# Variants of an antibody Fv designed against small ribosomal subunit protein uS15c

The target is small ribosomal subunit protein uS15c from Mesangiospermae.

Target sequence: MQYFHPDNMSSAEKMKIELAKVREEFKMSESDCGSARVQVAQLTTKIKHLSSVLHKKDKHSRKGLIAMVQRRKKLLKYMRRTDWDSYCLSLSKLGLRDNPDYKF

Starting Fv, with heavy (H:) and light (L:) chains each numbered sequentially: VH: EVQLVQSGAEVKKPGESLKISCKGSGYTFTDYDIGWVRQMPGKGLEWMGYIWPEIGLPTYSEKFKVQVTISADKSISTAYLQWSSLKASDTAMYYCARGGSDDEGDDGTTYLYWGQGTLVTVSS VL: DIVMTQTPLSLSVTPGQPASISCRSSQSLLKSDGNNYLHWYLQKPGQSPQLLIYKASNRYSGVPDRFSGSGSGTDFTLKISRVEAEDVGVYYCSQSFSKLDTFGQGTKVEIK

Here is the predicted structure of the unmutated complex.
Amino acid sequence: MQYFHPDNMSSAEKMKIELAKVREEFKMSESDCGSARVQVAQLTTKIKHLSSVLHKKDKHSRKGLIAMVQRRKKLLKYMRRTDWDSYCLSLSKLGLRDNPDYKF
Amino acid sequence: EVQLVQSGAEVKKPGESLKISCKGSGYTFTDYDIGWVRQMPGKGLEWMGYIWPEIGLPTYSEKFKVQVTISADKSISTAYLQWSSLKASDTAMYYCARGGSDDEGDDGTTYLYWGQGTLVTVSS
Amino acid sequence: DIVMTQTPLSLSVTPGQPASISCRSSQSLLKSDGNNYLHWYLQKPGQSPQLLIYKASNRYSGVPDRFSGSGSGTDFTLKISRVEAEDVGVYYCSQSFSKLDTFGQGTKVEIK
Repeated sequence: MQYFHPDNMSSAEKMKIELAKVREEFKMSESDCGSARVQVAQLTTKIKHLSSVLHKKDKHSRKGLIAMVQRRKKLLKYMRRTDWDSYCLSLSKLGLRDNPDYKF
Repeated sequence: EVQLVQSGAEVKKPGESLKISCKGSGYTFTDYDIGWVRQMPGKGLEWMGYIWPEIGLPTYSEKFKVQVTISADKSISTAYLQWSSLKASDTAMYYCARGGSDDEGDDGTTYLYWGQGTLVTVSS
Repeated sequence: DIVMTQTPLSLSVTPGQPASISCRSSQSLLKSDGNNYLHWYLQKPGQSPQLLIYKASNRYSGVPDRFSGSGSGTDFTLKISRVEAEDVGVYYCSQSFSKLDTFGQGTKVEIK
């Protein structure tokens, strides 16, 4: 593993580190590789990053951002229906709000 | 016909909160960015930031990043600019403006439609 | 932030005479698509701003052909070939090259 000084790391390398931290925080067990809870947390991290760097003219990246938001919405609807505890934890830790549209 | 209608003039005292609005009509509100521009009395235009209503995520100029909050409620086609604690230096005209699109003869990065402005006066 | 500097800041013009306004940016506004992301707005007295020229040289729909924009990179010019009474107001250049837009200080044009 290559050692990087924080001041010299690329944006992609910083994102990789942040996603790993988020996975560790949100995993349900040591064997959790991609639960809805972990995926929502990682999507939220990516959404925050992309929105902070996105130029309004970049239609391709805007489409990507919409896709991530829609995917997160689907996962939140799934968790609300199937795992209420993970849903509430995700909203609380990620600063997201409950939405009546996530029912059914 | 595209229109941006802003809330009416406000007279406030320092320390008070304020939320002013910009309602878009005549187009699909979530398809276009809404920008906010300040004009202090007798001064030029200052870009404050914008919001993309579809995602609800604002972008701020560094000058205004901690001074104001930009938000939108897409269910009523309305963007907002708000202060938690007004200062006398916030006295200004505030405009909202909608971006354009390729179909409207620009590249989507200009402001084609402007609200009428909201005059905010903050005095003791 | 990209700094936009306009000159002159005030301009008094005899009706029918030409006017020229300069805008200089602190960095190039030319993107790889070959366009300069520099725009010109007019704010007439008591009115909201309105778009005149986009991408340095393109007149927006309905803008009279006496208005023209030119320049590339860091130096841009708005010209009015024959100033009319309705052209009075404050002219602003702006850039959308970065995600953080900026305006020039404005150039007040009036009739003498």

All structures and effects on binding are computed rather than measured.

## Round 1

Following H:Y50L/L:D101N, the Fv is predicted to bind more weakly than the starting design, which serves as the current lead. The swaps remove an aromatic ring from CDR-H2 and a negative charge from CDR-L3. Neither design is placed reliably on the target, and the loss cannot be assigned to either swap.

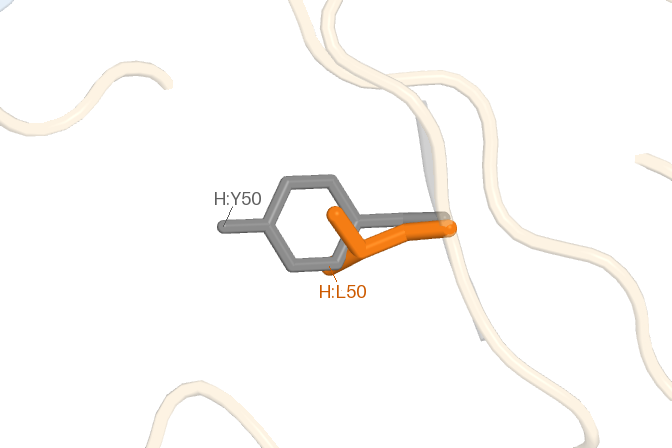
H:Y50L, with the previous binder overlaid on the new pose, shows the old side chain in gray and the new in orange; target residues, blue in other close-ups, are too distant to draw. Throughout, dashed lines are the polar contacts of just the one model drawn; some don't hold up in repeat predictions, and the text doesn't count them.

## Round 2

The L:S98L swap compromises predicted affinity for the target. A small hydroxyl side chain in CDR-L3 gives way to a larger, hydrophobic one. The loop may accommodate the bulk poorly, although there are no dependable contacts to confirm this.

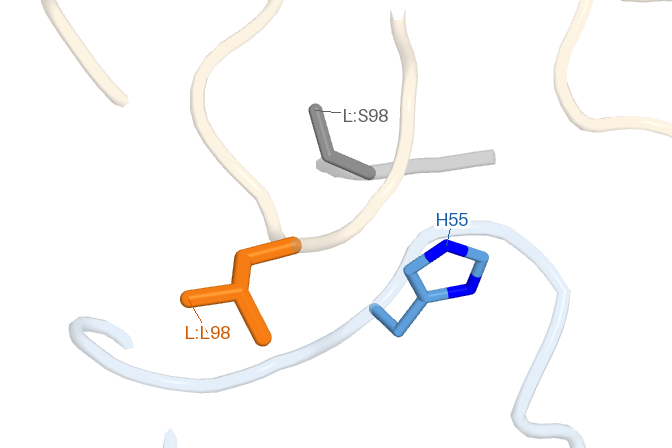
L:S98L is shown with target His55.

## Round 3

The H:L57F/H:D107M variant, set against the current lead, is modelled as a weaker binder. It enlarges a hydrophobic residue in CDR-H2 and replaces a CDR-H3 carboxylate with an uncharged thioether. The binding geometry is uncertain, and either change could be responsible.

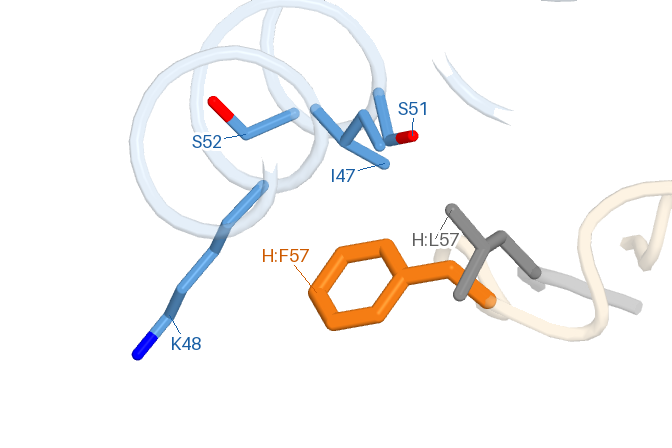
H:L57F is shown with target Ile47, Lys48, Ser51 and Ser52.

## Round 4

The Fv with H:T109H is a weaker predicted hit than the current lead. An imidazole ring replaces the compact, β-branched threonine in CDR-H3. This might alter the shape of the loop, but no reliable contacts explain the result.

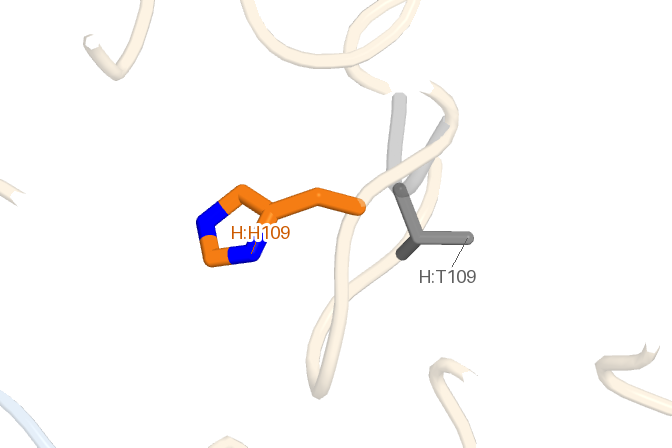
H:T109H is shown with the previous binder overlaid on the new pose and no target residue near enough to draw.

## Round 5

L:S96E pushes computed binding downward. The swap lengthens a CDR-L3 side chain and gives it a negative charge. Contacts are unresolved, but the result suggests that an added acid is not automatically useful against a target rich in lysine and arginine.

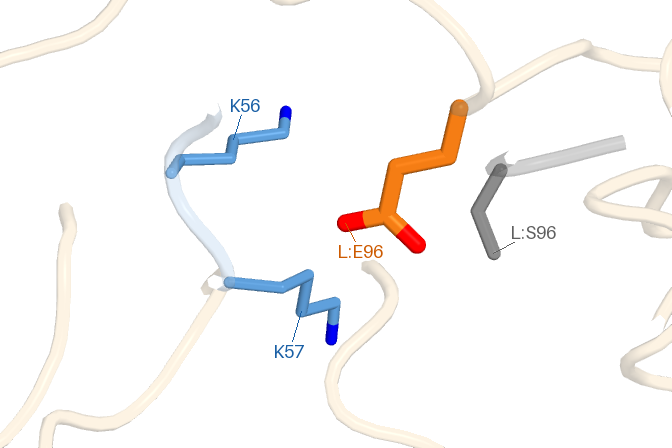
L:S96E appears alongside target Lys56 and Lys57.

## Round 6

The L:Y37N variant is expected to bind less strongly than the current lead. Asparagine can still form hydrogen bonds from this CDR-L1 position but lacks the broad aromatic face of tyrosine. Lost packing is a plausible cause, though neither model is certain enough to show it.

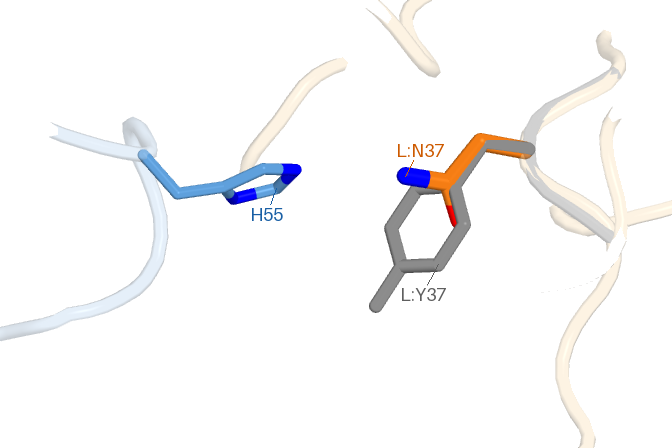
L:Y37N is shown with target His55, the previous binder overlaid on the new pose.

## Round 7

Following H:D33Q, the Fv is predicted to bind more weakly. A short acidic side chain in CDR-H1 becomes a longer, neutral amide that cannot form a salt bridge. Without a trustworthy pose, the effects of charge and length cannot be separated.

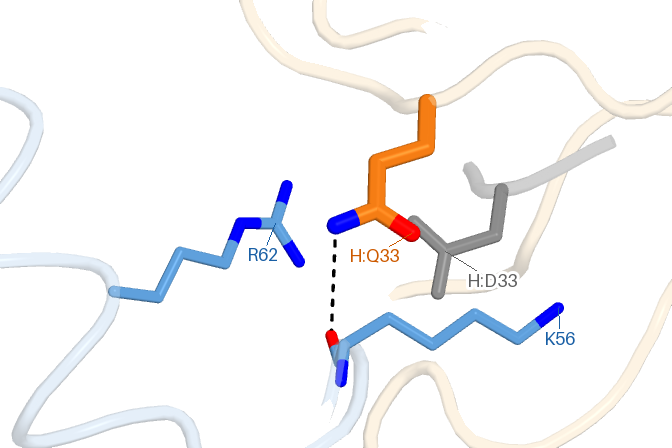
H:D33Q is shown with target Lys56 and Arg62.

## Round 8

The H:Y50W/L:Y37Q pair compromises modelled affinity. One tyrosine becomes a larger indole in CDR-H2, and another becomes an amide in CDR-L1. The second change echoes round 6, consistent with a preference for the ring at L:37, but contacts are undefined and the tryptophan may also contribute.

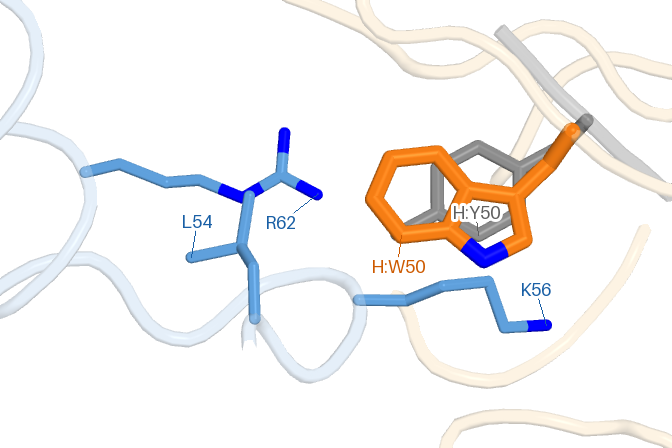
H:Y50W appears alongside target Leu54, Lys56 and Arg62.

## Round 9

The H:T59V variant, set against the current lead, is predicted to be a roughly equivalent binder and is not kept. Valine preserves the branched shape of this CDR-H2 threonine while exchanging its hydroxyl for a methyl group. The hydroxyl therefore seems dispensable, although its surroundings remain uncertain.

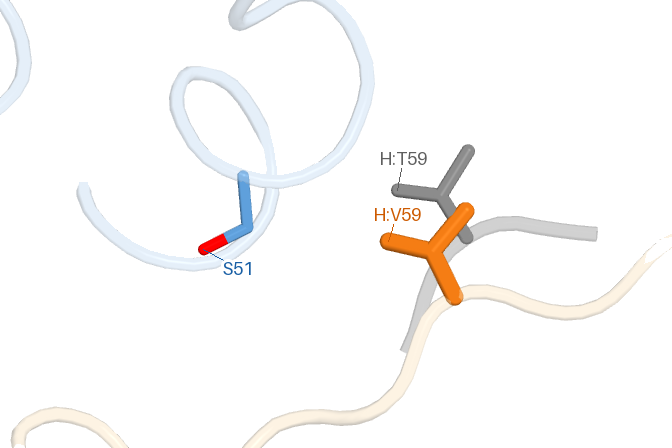
H:T59V is shown with target Ser51.

## Round 10

The Fv with H:L57I is computed to be a hit comparable to the current lead, which stays in place. The swap moves a branch point in a CDR-H2 side chain while conserving size and hydrophobicity. That similarity may explain the tolerance; no firm contacts are available.

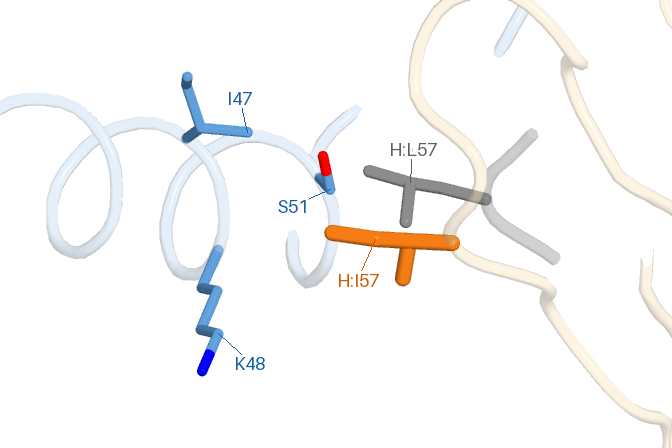
H:L57I is shown with target Ile47, Lys48 and Ser51.

## Round 11

H:Y111L pushes predicted binding downward, so the starting design remains the current lead. Leucine keeps this CDR-H3 position hydrophobic but gives up the ring and hydroxyl. The models do not establish whether these serve the interface or the loop itself.

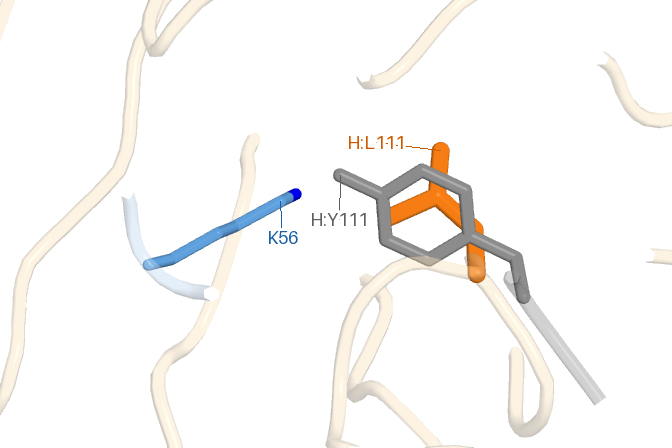
H:Y111L appears alongside target Lys56.

## Round 12

The H:E54K variant is expected to bind more strongly and becomes the current lead. With H:Glu54 in CDR-H2, the Fv has no well-defined placement on the target. After the charge reversal it has one, in which H:Lys54 rests against Ile66 on a target helix.

Because this partner is hydrophobic, the long methylene stem of lysine may suit the position better than glutamate, which carries its charge closer to the backbone. Simple charge attraction is an unlikely explanation, since no salt bridge is seen for the new lysine.

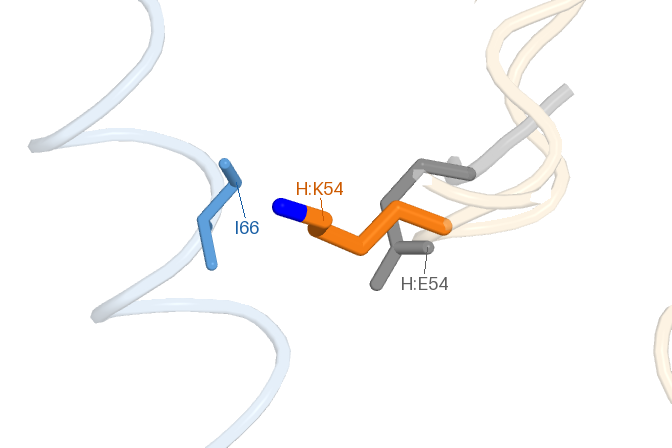
H:E54K is shown with target Ile66.

## Round 13

Following H:W52M, the Fv is predicted to bind more strongly, and the swap joins H:E54K in the current lead. In CDR-H2, H:Trp52 lies against target Leu54, Arg62, Leu65 and Ile66. H:Met52 retains the helical partners Arg62, Leu65 and Ile66 but no longer reaches the loop residue Leu54. Elsewhere, L:Lys99 loses its packing against target His55.

The predicted gain thus comes despite lost contacts, which cannot by themselves explain it. One possibility is that flexible methionine adapts to the helix surface more easily than a rigid indole.

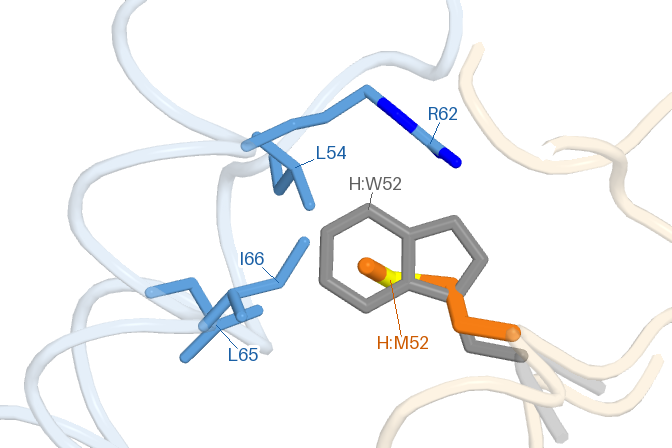
H:W52M is shown with target Leu54, Arg62, Leu65 and Ile66.

## Round 14

The H:P53T/L:K99R pair boosts predicted affinity, and both swaps are carried forward. In CDR-L3, L:Lys99 hydrogen-bonds to the backbone of target Ser51 and Ser52 and sits against Ser52. L:Arg99 keeps those bonds, adds one to the backbone of Leu54, and extends its packing across Val53, Leu54 and His55. Meanwhile, L:Lys31 loses contact with target His55.

The flat guanidinium group offers several hydrogen-bond donors, which plausibly suits backbone carbonyls exposed where the target helix turns into a loop. Neither proline nor threonine at H:53 touches the target consistently, but removing proline could relax CDR-H2 between H:Met52 and H:Lys54. The gain therefore belongs to the pair.

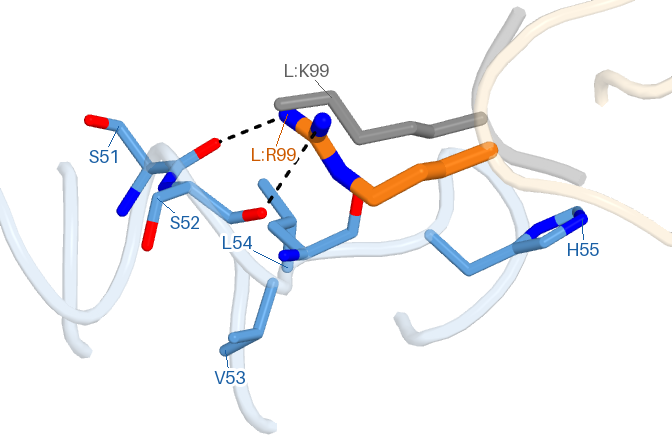
L:K99R is shown with target Ser51, Ser52, Val53, Leu54 and His55.

## Round 15

The H:M52W/L:D101E variant, set against the current lead, is modelled as a weaker binder and is dropped. The restored tryptophan regains target Leu54 while keeping Arg62, Leu65 and Ile66. In CDR-L3, L:Glu101 forms a salt bridge with target Lys56, as the shorter aspartate does. Elsewhere, H:Gly108 gains a backbone hydrogen bond to Lys56, whereas L:Ser98 loses its backbone bond to target His55 and L:Arg99 its bond to the Leu54 backbone.

The larger side chains may nudge CDR-L3 out of register with the target loop. A cost from tryptophan would agree with round 13, but the share due to glutamate is unknown.

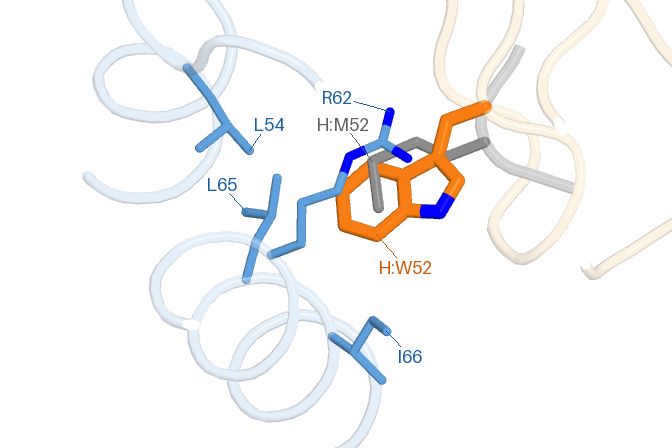
H:M52W appears alongside target Leu54, Arg62, Leu65 and Ile66.

## Round 16

The Fv with H:Y50S/L:S98Y is a far weaker predicted hit than the current lead, which is retained. Before the swaps, H:Tyr50 packs against target Lys56 and L:Ser98 makes a backbone hydrogen bond to target His55. Afterwards, the Fv cannot be positioned with confidence.

Serine at H:50 would remove most of the surface that supports the lysine, while tyrosine at L:98 may crowd CDR-L3, as leucine may in round 2. Either or both could account for the loss.

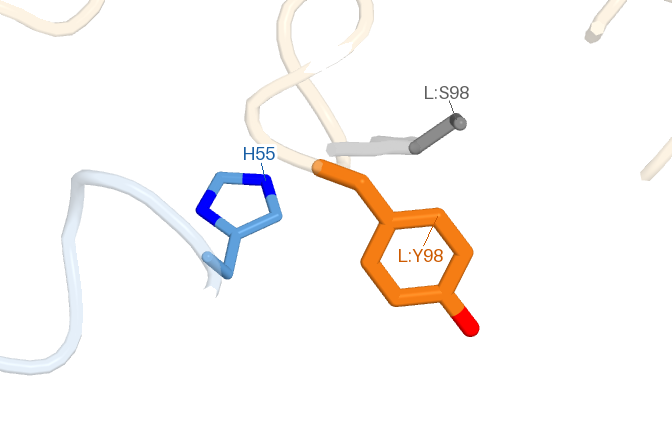
L:S98Y is shown with target His55, the variant overlaid on the earlier design's pose.

## Round 17

H:Y50V/L:S96R pushes computed binding sharply downward, and neither swap is kept. In the current lead, H:Tyr50 meets target Lys56 and L:Ser96 forms a backbone hydrogen bond to target His55. The variant has no dependable binding geometry.

Valine lacks the reach of tyrosine, and arginine would bring bulk and positive charge toward an already basic target loop. Since glutamate at L:96 is also unfavorable in round 5, size may matter there more than the sign of the charge, though arginine is not tested alone.

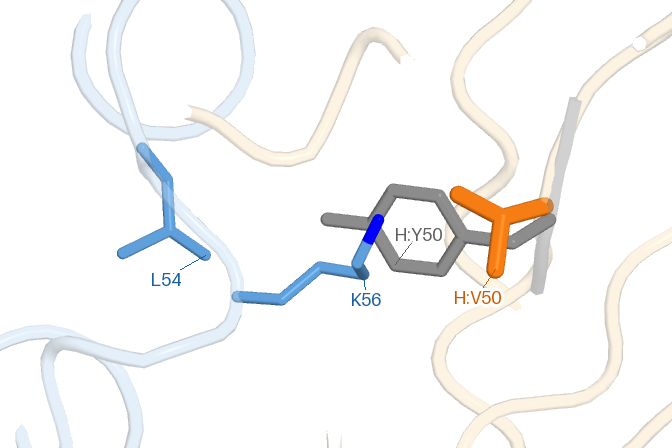
H:Y50V is shown with target Leu54 and Lys56, the variant overlaid on the earlier design's pose.

## Final design and target preferences

The best design is that of round 14, carrying H:W52M/H:P53T/H:E54K/L:K99R. Its predicted binding is far better than that of the starting design, and its interface is modelled with moderate confidence.

Final sequence: VH: EVQLVQSGAEVKKPGESLKISCKGSGYTFTDYDIGWVRQMPGKGLEWMGYIMTKIGLPTYSEKFKVQVTISADKSISTAYLQWSSLKASDTAMYYCARGGSDDEGDDGTTYLYWGQGTLVTVSS VL: DIVMTQTPLSLSVTPGQPASISCRSSQSLLKSDGNNYLHWYLQKPGQSPQLLIYKASNRYSGVPDRFSGSGSGTDFTLKISRVEAEDVGVYYCSQSFSRLDTFGQGTKVEIK

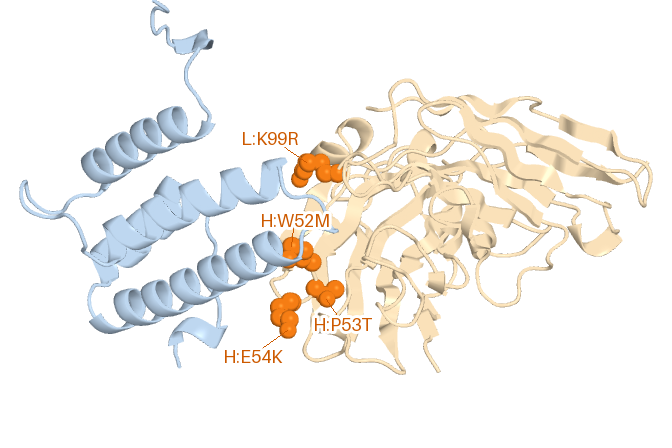
The whole final complex is shown with the target in pale blue, the Fv in pale orange and side chains that differ from the start as orange spheres.

Against the target's helical patch of Leu65, Ile66 and Val69, the predictions favor nonaromatic, largely aliphatic surfaces from CDR-H2. H:Met52 and H:Lys54 are each supported by a single swap, and H:Ile55 and H:Leu57 complete the packing. Threonine at H:53 accompanies them without a steady contact of its own.

Against the target's basic residues, the favored design pairs H:Asp33 with Arg62, H:Asp102 with Lys59 and L:Asp101 with Lys56. H:Tyr50 also lies against target Lys56, while L:Tyr37, L:Lys31 and H:Asp107 pack against Lys57. In hindsight, these contacts offer plausible reasons for the losses with H:D33Q and L:Y37N.

Along target Ser51 to His55, the models favor hydrogen bonds involving the backbone. L:Ser96, L:Phe97 and L:Ser98 engage His55, and the long donor side chain of L:Arg99 reaches the main chain of Ser51, Ser52 and Leu54.

The predictions argue against enlarging the serines at L:96 and L:98, removing the acid at H:33 or the ring at L:37, and placing tryptophan at H:52 or glutamate at H:54. They also favor keeping H:Thr109 and H:Tyr111, for reasons the contacts do not reveal, and H:Tyr50, although every replacement of it comes with a second swap.